# Charges and nonpolar patches: an antibody Fv against an ArsR-family regulator

How do you grip a surface where nonpolar side chains lie right beside charges of both signs? Covering a leucine is usually favorable, but covering the glutamate next door strips away its water, and that cost has to be repaid with a well-placed polar partner. This is the problem posed by our target, a helix-turn-helix transcriptional regulator of the ArsR family from Geotalea.

Here is the target sequence: MTVEEQALLIRILGHPVRLRIVTELGDRCVCVKEMWQHLCLPQAVVSQHLKVLKESGIVTARREGTRVCYSLQAELMAELVTVLSPRKVPAPCASDPSGRQ

And here is the antibody Fv we start from: VH: EVQLQESGPSLVKPSQTLSLTCSVTGDYDDEDDWSWIRKFPGNKLEYMGYIRDDGNGHYHPSLKSRISITRDTSKNQHYLQLSSVTTEDTATYYCANYSLDYWGEGTLVTVSA VL: DIVLTQSPATLSVTPGDSVSLSCRASQSIDSFLHWYQQKSHESPRLLIKYIVLRNSGIPSRFSGSGSGTDFTLSINSVETEDFGMYFCQQGYSSLYTFGGGTKLEIK

Backbone model:
């Protein structure tokens, strides 16, 4: 992913309802009814935010029998977690003109 | 993949009701919402409204008095009705899913005496 | 209504040129800006969602940028198959609106 795509996805997650949906999903497959009951939010509100999460690629939908099950895109989420984790700072003067390696 | 196809009359007289059907096939989400869009002569697109999986339609305010969008989940179809049409309703009509990433082929409807 | 104003109305270019198409919203629409291509006698095709996210199967020469009210679709090295209409669409309101379009045509 590019930095622009990462920033956009982080912005999409920056909504309280969408963040709570992501937390509720974990690594499970959850139907909308279970989710809005656990979150104590109206179905219409949860469904609206799920559409945004699905369209951005943060969640995927899979049919299980007569229900549609939502789950996190694990690889995408792992990349975002990596971006947000503490990291080694690049040497600020790594472009040392001396060329010493 | 999702395939959508519009069907209905290509010619409608003023003051009549325009009725179109969208048939959905392929690997679609039964809980998706379904949209109707029209393209006027001159390339202007108008989002007309959508139908939710709970059966409630949501419509552009300018059309609210004349439009009805309904669905039949058992047939995988959804329907547009637009009453009291005028020549200004001449357009190509498309159905699509809510995210607008799958569109039908479109059907030209001409309103003329 | 959220009004989307696209400019220019027409762009005449030679294949290989790089171009930028503008979309301006009448109010902030957050990240809810999408781009579509429509060629003659075809249905609209989703290119870019949420300002920057290319839809599946869209060539990398298409890219999007912007924020808030000002958005740009860029085509790096236009190909002959790219000529047609381009529309922006806001999804901030559940009742979507479209821009007036930009026609990309061969010079």
């Amino acid at each position: 992913m590019t930095v622009e795509e990462q920033a956009l996805l982080i912005r999409i997650l920056g909504h309280p309802v969408r963040l709570r949906i992501v937390t509720e999903l974990g690594d499970r497959c959850v139907c909308v009814k279970e989710m809005w009951q656990h979150l104590c939010l109206p179905q219409a509100v949860v469904s609206q935010h799920l559409k945004v999460l699905k369209e951005s690629g943060i969640v995927t939908a899979r049919r299980e029998g007569t229900r549609v099950c939502y789950s996190l895109q694990a690889e995408l989420m792992a990349e975002l977690v990596t971006v947000l984790s503490p990291r080694k700072v690049p040497a600020p003067c790594a472009s040392d003109p001396s060329g010493r390696q | 993949e999702v395939q959508l196809q519009e069907s209905g009359p290509s010619l409608v007289k003023p003051s009549q009701t325009l009725s179109l059907t969208c048939s959905v096939t392929g690997d679609y989400d039964d809980e998706d919402d379904w949209s109707w869009i029209r393209k006027f002569p001159g390339n202007k697109l108008e989002y007309m409204g959508y139908i939710r999986d709970d059966g409630n339609g949501h419509y552009h305010p300018s059309l609210k008095s004349r439009i009805s969008i309904t669905r039949d989940t058992s047939k995988n179809q959804h329907y547009l009705q637009l009453s009291s049409v005028t020549t200004e309703d001449t357009a190509t009509y498309y159905c699509a899913n809510y995210s607008l990433d799958y569109w039908g082929e479109g059907t030209l409807v001409t309103v003329s005496a | 209504d959220i009004v989307l104003t696209q400019s220019p109305a027409t762009l005449s270019v030679t294949p290989g040129d790089s171009v930028s198409l503008s979309c301006r919203a009448s109010q902030s629409i957050d990240s809810f800006l999408h781009w579509y291509q429509q060629k003659s006698h075809e249905s609209p095709r989703l290119l870019i969602k949420y300002i920057v996210l290319r839809n599946s199967g869209i060539p990398s020469r298409f890219s999007g940028s912007g924020s808030g009210t000002d958005f740009t679709l860029s085509i790096n090295s236009v190909e002959t198959e790219d000529f047609g209409m381009y529309f922006c669409q806001q999804g901030y309101s559940s009742l979507y609106t479209f821009g007036g379009g930009t026609k990309l045509e061969i010079k």

I mark binder residues HC for the heavy chain and LC for the light chain, numbered sequentially along each; unmarked residues are the target's. Every structure and every effect on binding you will meet is computed, and none is measured.

In the starting model, LC loops lie against a helical face that includes L8, I12, V52 and E55. HC loops reach K51 and E55, along with the strand residues R63 and V68. Each trial is compared with the running best, which at first is this starting design.

## The loops around K51 and E55

We begin with HC E31A, and its predicted effect on binding is about neutral. The glutamate only grazes target V32, and alanine makes no lasting contact. This side chain seems to contribute little, and the running best stands.

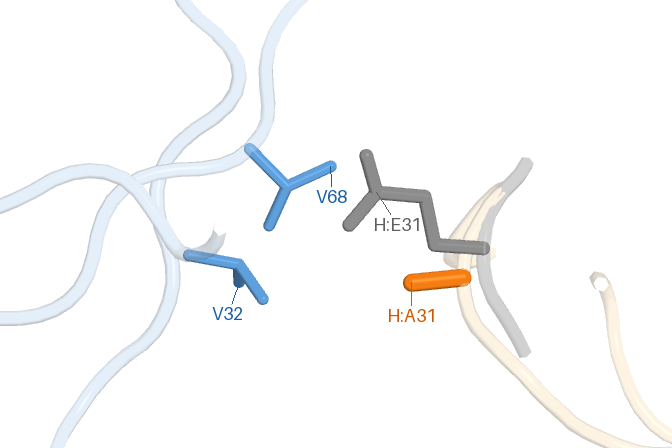
HC E31A near target V32 and V68, with the old side chain gray, the new one orange and target residues blue. In every panel, a dashed line is a polar contact in that particular model; the text counts only contacts that most of the models share.

With HC D33E + LC Y50K in place, the binder is predicted to bind far worse. HC D33 had a salt bridge to K51, while LC Y50 lay against L8, I12, V52 and E55 and hydrogen-bonded to E55. Now the model finds no reliable docking. Lysine is a poor substitute for a ring on nonpolar surface, but either mutation could be responsible.

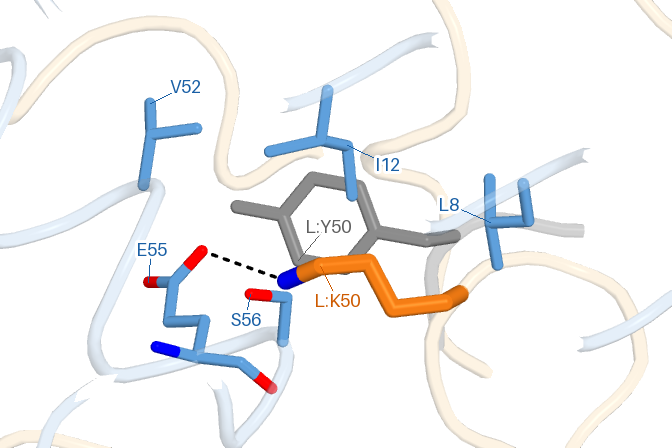
LC Y50K with target L8, I12, V52, E55 and S56.

HC S99Q makes the binder far weaker in the prediction. Serine sits against E55 and hydrogen-bonds to it; with glutamine, the complex has no dependable arrangement. Glutamine can donate hydrogen bonds too, so I suspect the trouble is its extra length.

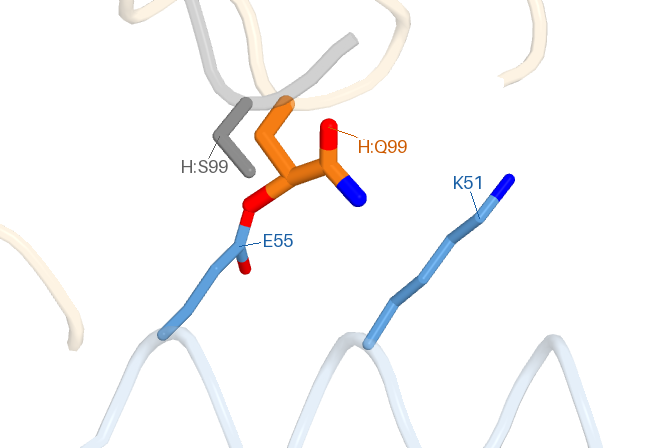
HC S99Q with target K51 and E55.

For LC L53Y, the direction of predicted binding is steeply downward. Leucine nestles against target E5, L8 and S56, and the tyrosine variant cannot be placed with confidence. A long, rigid ring may simply not fit there. We still hold the starting design.

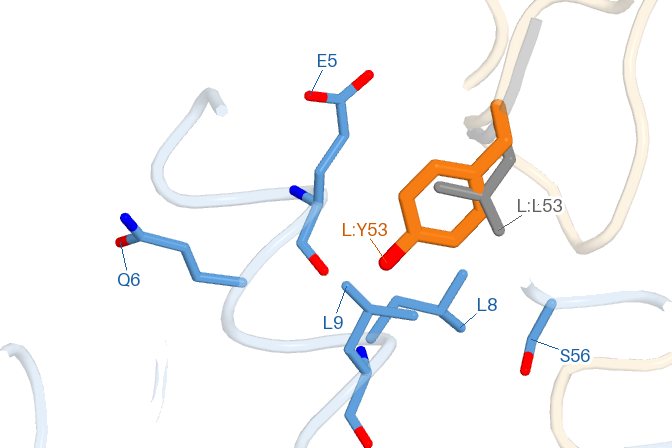
LC L53Y, laid onto the earlier design's pose, with target E5, L8, L9 and S56.

## The target's arginines, and another look at E55

As long as LC S31Y is included, the binder is expected to outbind the running best. Serine offered a hydrogen bond to R11. Tyrosine instead lies across L8, R11 and I12 and reaches R18 with a hydrogen bond. Notice how that suits a mixed surface: the ring can cover nonpolar carbon, including the stem of an arginine, while the hydroxyl meets a charged group. We carry this mutation forward.

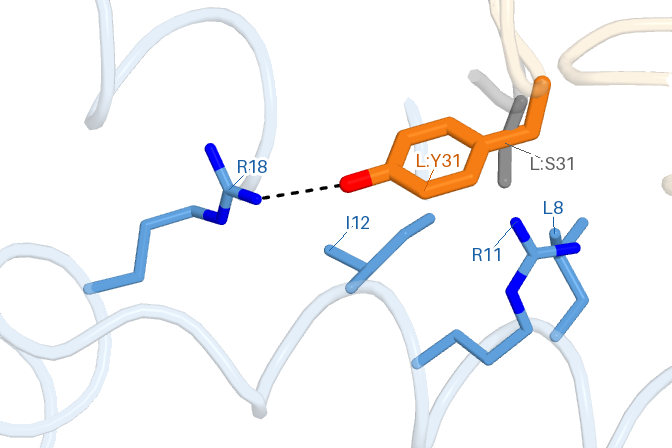
LC S31Y with target L8, R11, I12 and R18.

The computed effect of HC Y28I, judged against that new running best, is roughly neutral. Both residues hydrogen-bond to R63 through the backbone, which probably explains why the side chain matters so little. Tyrosine stays.

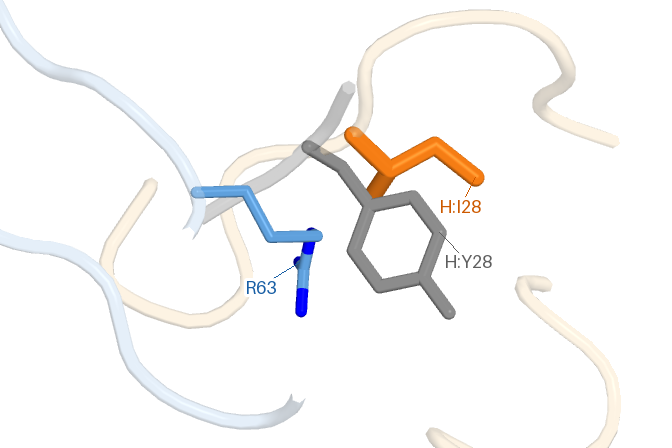
HC Y28I with target R63.

With HC S99F, the model suggests weaker binding. Phenylalanine spreads over K51, K54 and E55, but the serine's hydrogen bond to E55 is gone. Taken with the glutamine result, this suggests that the position wants a hydrogen bond delivered by something small. We keep serine.

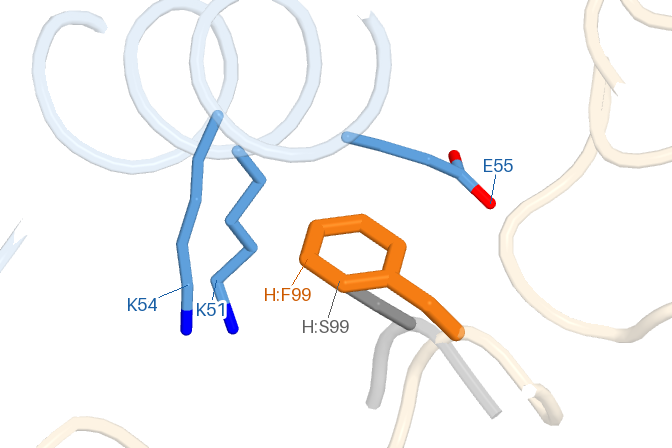
HC S99F with target K51, K54 and E55.

## CDR-L2 and the N-terminal helix

HC D33H + LC L53R makes predicted binding much poorer. In the running best, HC D33 only brushes K51, whereas LC L53 still rests on E5, L8 and S56. The variant yields no trustworthy complex. Since tyrosine was also disfavored at LC 53, I suspect the bulky arginine, although this pair cannot clear the histidine.

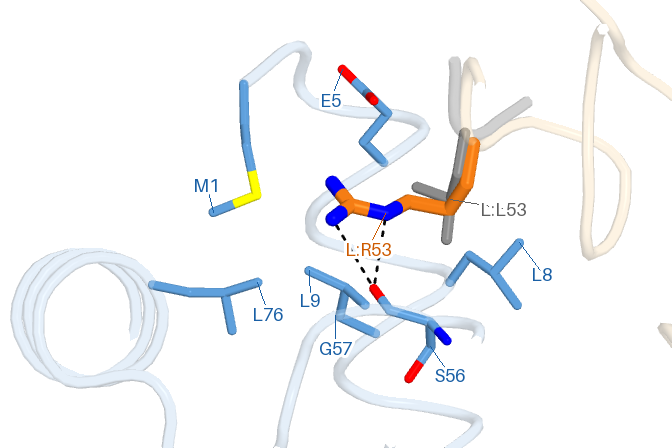
LC L53R with target E5, L8, L9 and S56.

Take LC R54Y: predicted binding goes down. Arginine scarcely reaches E5, while tyrosine packs against it, and elsewhere HC D30 gains a salt bridge to R63. Those contacts do not explain the decline. Perhaps a positive charge near this acidic stretch helps even at a distance, and we retain it.

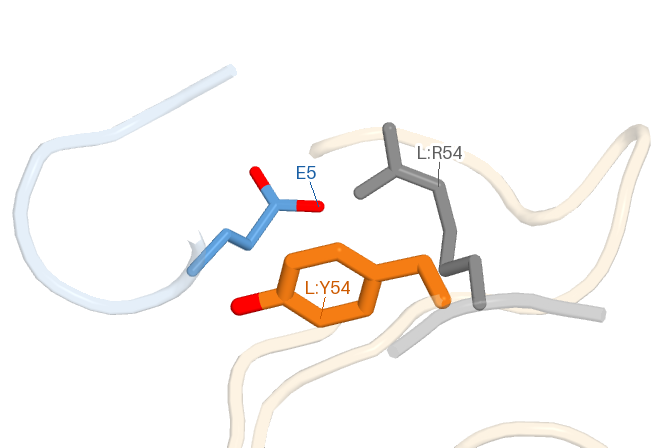
LC R54Y with target E5.

Include LC V52L, and the binder should surpass the running best, according to the model. Valine touches E5 and L8 in the current complex; leucine keeps those and extends to E4. Its additional carbon plausibly gives a closer fit against L8 and the nonpolar stems of the glutamates. This becomes the running best, with LC Y31 and LC L52 together.

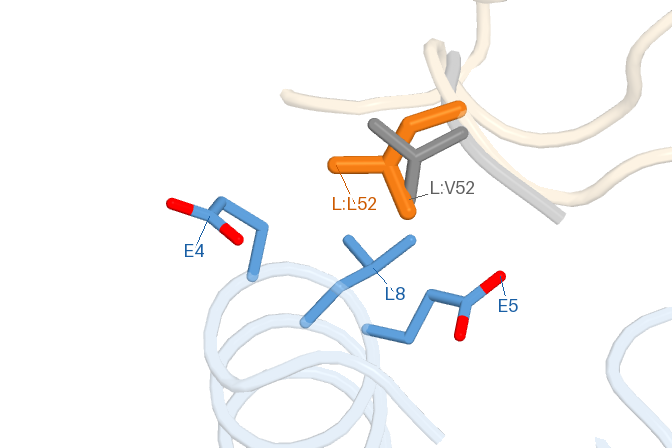
LC V52L with target E4, E5 and L8.

## The aromatic positions

The predicted effect of LC Y31K is a large reduction in binding. Tyrosine was covering L8, R11 and I12 and bonding to R18, and with lysine no convincing binding mode emerges. The likely reason is that we have removed the ring and brought a positive charge toward the target's arginines.

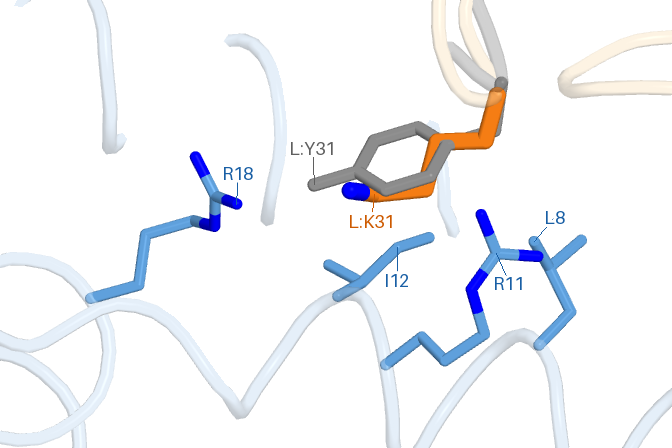
LC Y31K with target L8, R11, I12 and R18.

With HC E31D + LC Y50W in place, binding is again expected to be far worse. HC E31 was just skimming V32, but LC Y50 was pressed against I12, V52 and E55 and hydrogen-bonded to E55. The model cannot settle on a complex. Tryptophan, larger and lacking the hydroxyl, is the natural suspect, though it is not tested alone.

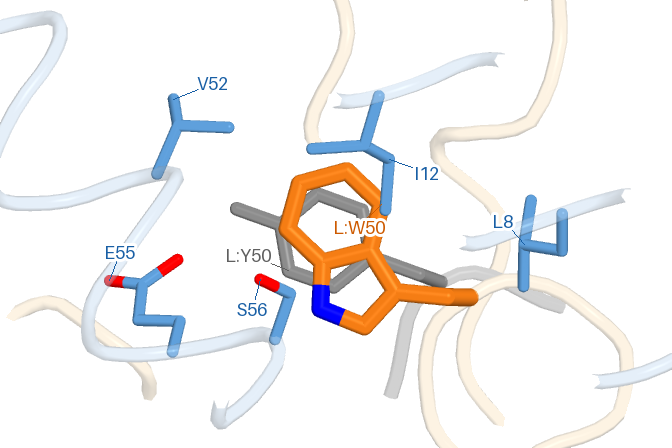
LC Y50W with target L8, I12, V52, E55 and S56.

HC Y28F leaves predicted binding much as it was. The backbone hydrogen bond to R63 survives, just as it did with isoleucine, so neither the hydroxyl nor the ring appears necessary. The running best is unchanged.

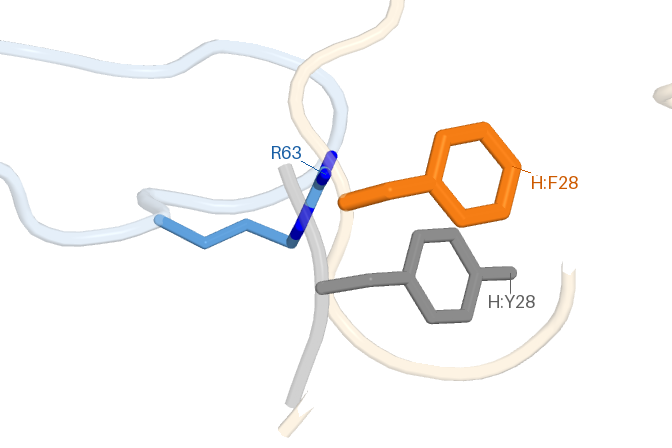
HC Y28F with target R63.

For LC F32V, the computed direction is downward. Phenylalanine touches target V52 only lightly, and valine has no persistent contact at all. So light a contact hardly explains the loss by itself; the ring may also support the neighboring loops. Phenylalanine stays.

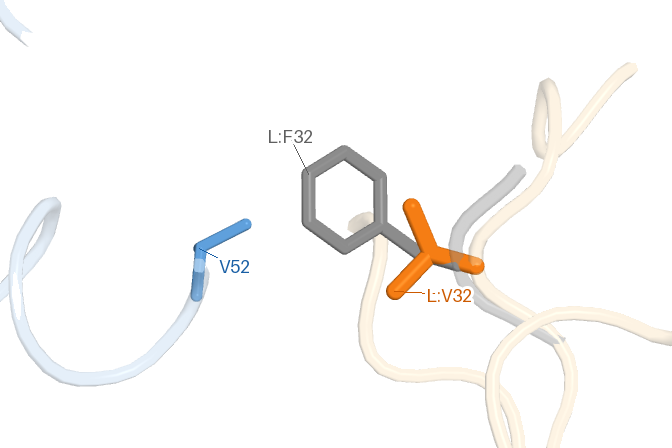
LC F32V with target V52.

Carrying LC Y31K + LC Y50F, the binder is predicted to fall far short of the running best. This time we have contacts to inspect. LC K31 still lies along L8, R11 and I12, but it loses the hydrogen bond to R18 and puts its charge close to both R11 and R18. LC F50 packs against I12, V52, E55 and S56 without the hydrogen bond to E55. Lysine alone already caused a large predicted loss, so we cannot tell what the missing LC 50 hydroxyl costs.

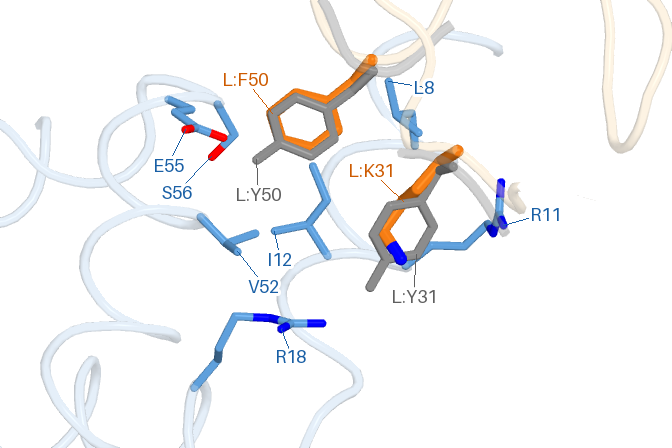
LC Y31K + LC Y50F with target L8, R11, I12, R18, V52, E55 and S56.

## The edges of the interface

The modelled effect of HC D53N + LC L52M is close to neutral. The HC aspartate's faint contact with Q43 disappears, while methionine covers E4, E5 and L8 as leucine did. That fits a preference at LC 52 for a nonpolar chain longer than valine, although the paired mutations could mask each other. Neither is adopted.

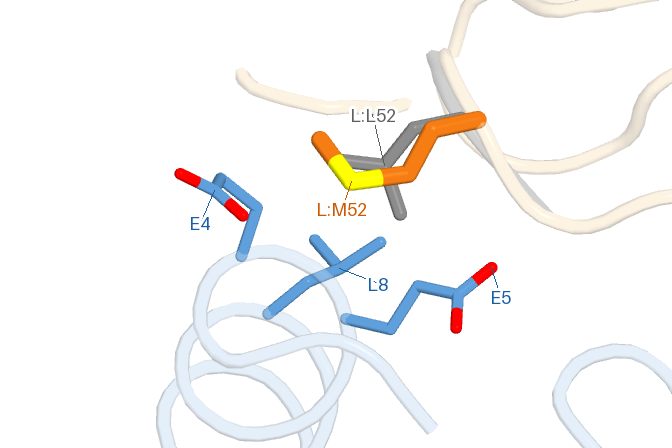
LC L52M with target E4, E5 and L8.

With HC E31D + HC Y98D in place, the binder is predicted to bind better. HC 31 goes from grazing V32 to grazing V32 and V68. HC 98 gives up packing against K51 and keeps only a slight touch. These contacts do not account for the gain. A negative charge near K51 might help, but no salt bridge from HC D98 appears, and neither mutation is tested alone. Both are carried forward.

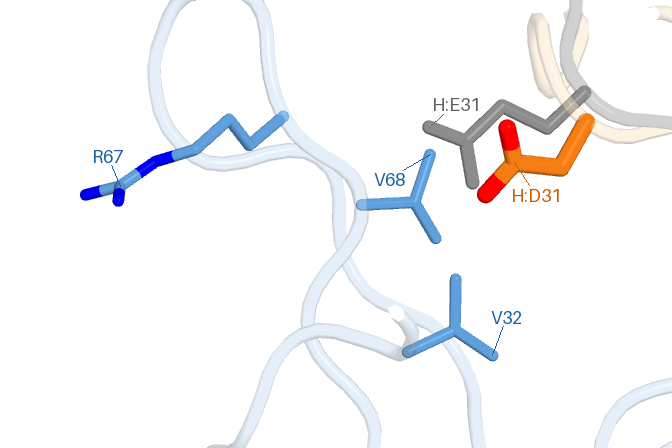
HC E31D with target V32, R67 and V68.

## The assembled interface

That gives us the best design overall, with LC S31Y + LC V52L + HC E31D + HC Y98D. Its predicted binding is far better than that of the starting design, and its interface is modelled with confidence.

Here is its sequence: VH: EVQLQESGPSLVKPSQTLSLTCSVTGDYDDDDDWSWIRKFPGNKLEYMGYIRDDGNGHYHPSLKSRISITRDTSKNQHYLQLSSVTTEDTATYYCANDSLDYWGEGTLVTVSA VL: DIVLTQSPATLSVTPGDSVSLSCRASQSIDYFLHWYQQKSHESPRLLIKYILLRNSGIPSRFSGSGSGTDFTLSINSVETEDFGMYFCQQGYSSLYTFGGGTKLEIK

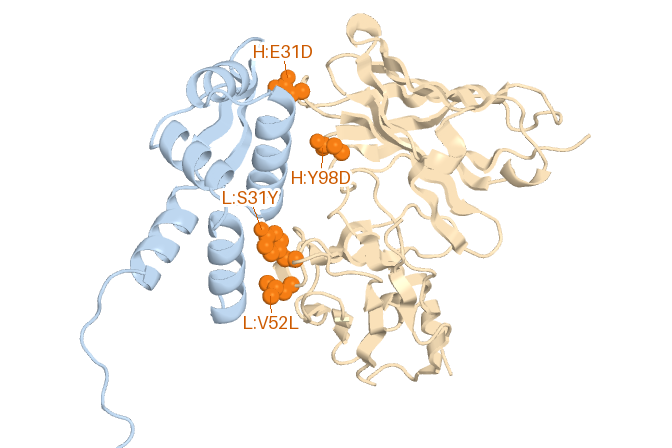
The whole final complex, with the target pale blue, the binder pale orange and the side chains that differ from the start as orange spheres.

So what does this target want? On the helical face, the predictions favor nonpolar cover with a polar group where the charges lie. Tyrosine at LC 31 spans L8, R11 and I12 and bonds to R18. Tyrosine at LC 50 covers I12 and V52 and bonds to E55, though it is only ever replaced in pairs of mutations. Leucines at LC 52 and LC 53 fit the N-terminal helix, with methionine a possible alternative at LC 52, and LC 32 does better with phenylalanine than valine.

Around that packing, the model favors matched polar partners. E55 takes a hydrogen bond from the small HC S99, and its backbone takes one from LC K49. LC D30 forms a salt bridge with R11 and HC D27 with R63, while HC D29 hydrogen-bonds to target Y70 and LC Y96 to K51. HC 28 works through its backbone and accepts each side chain tried. The aspartates at HC 31 and HC 98 are favored as a pair.

The predictions argue against a positive charge at LC 31, larger side chains at HC 99 or LC 53, and trading LC R54 for tyrosine. Above all, they favor a side chain whose size and charge suit its neighbors over one that merely touches more of the target.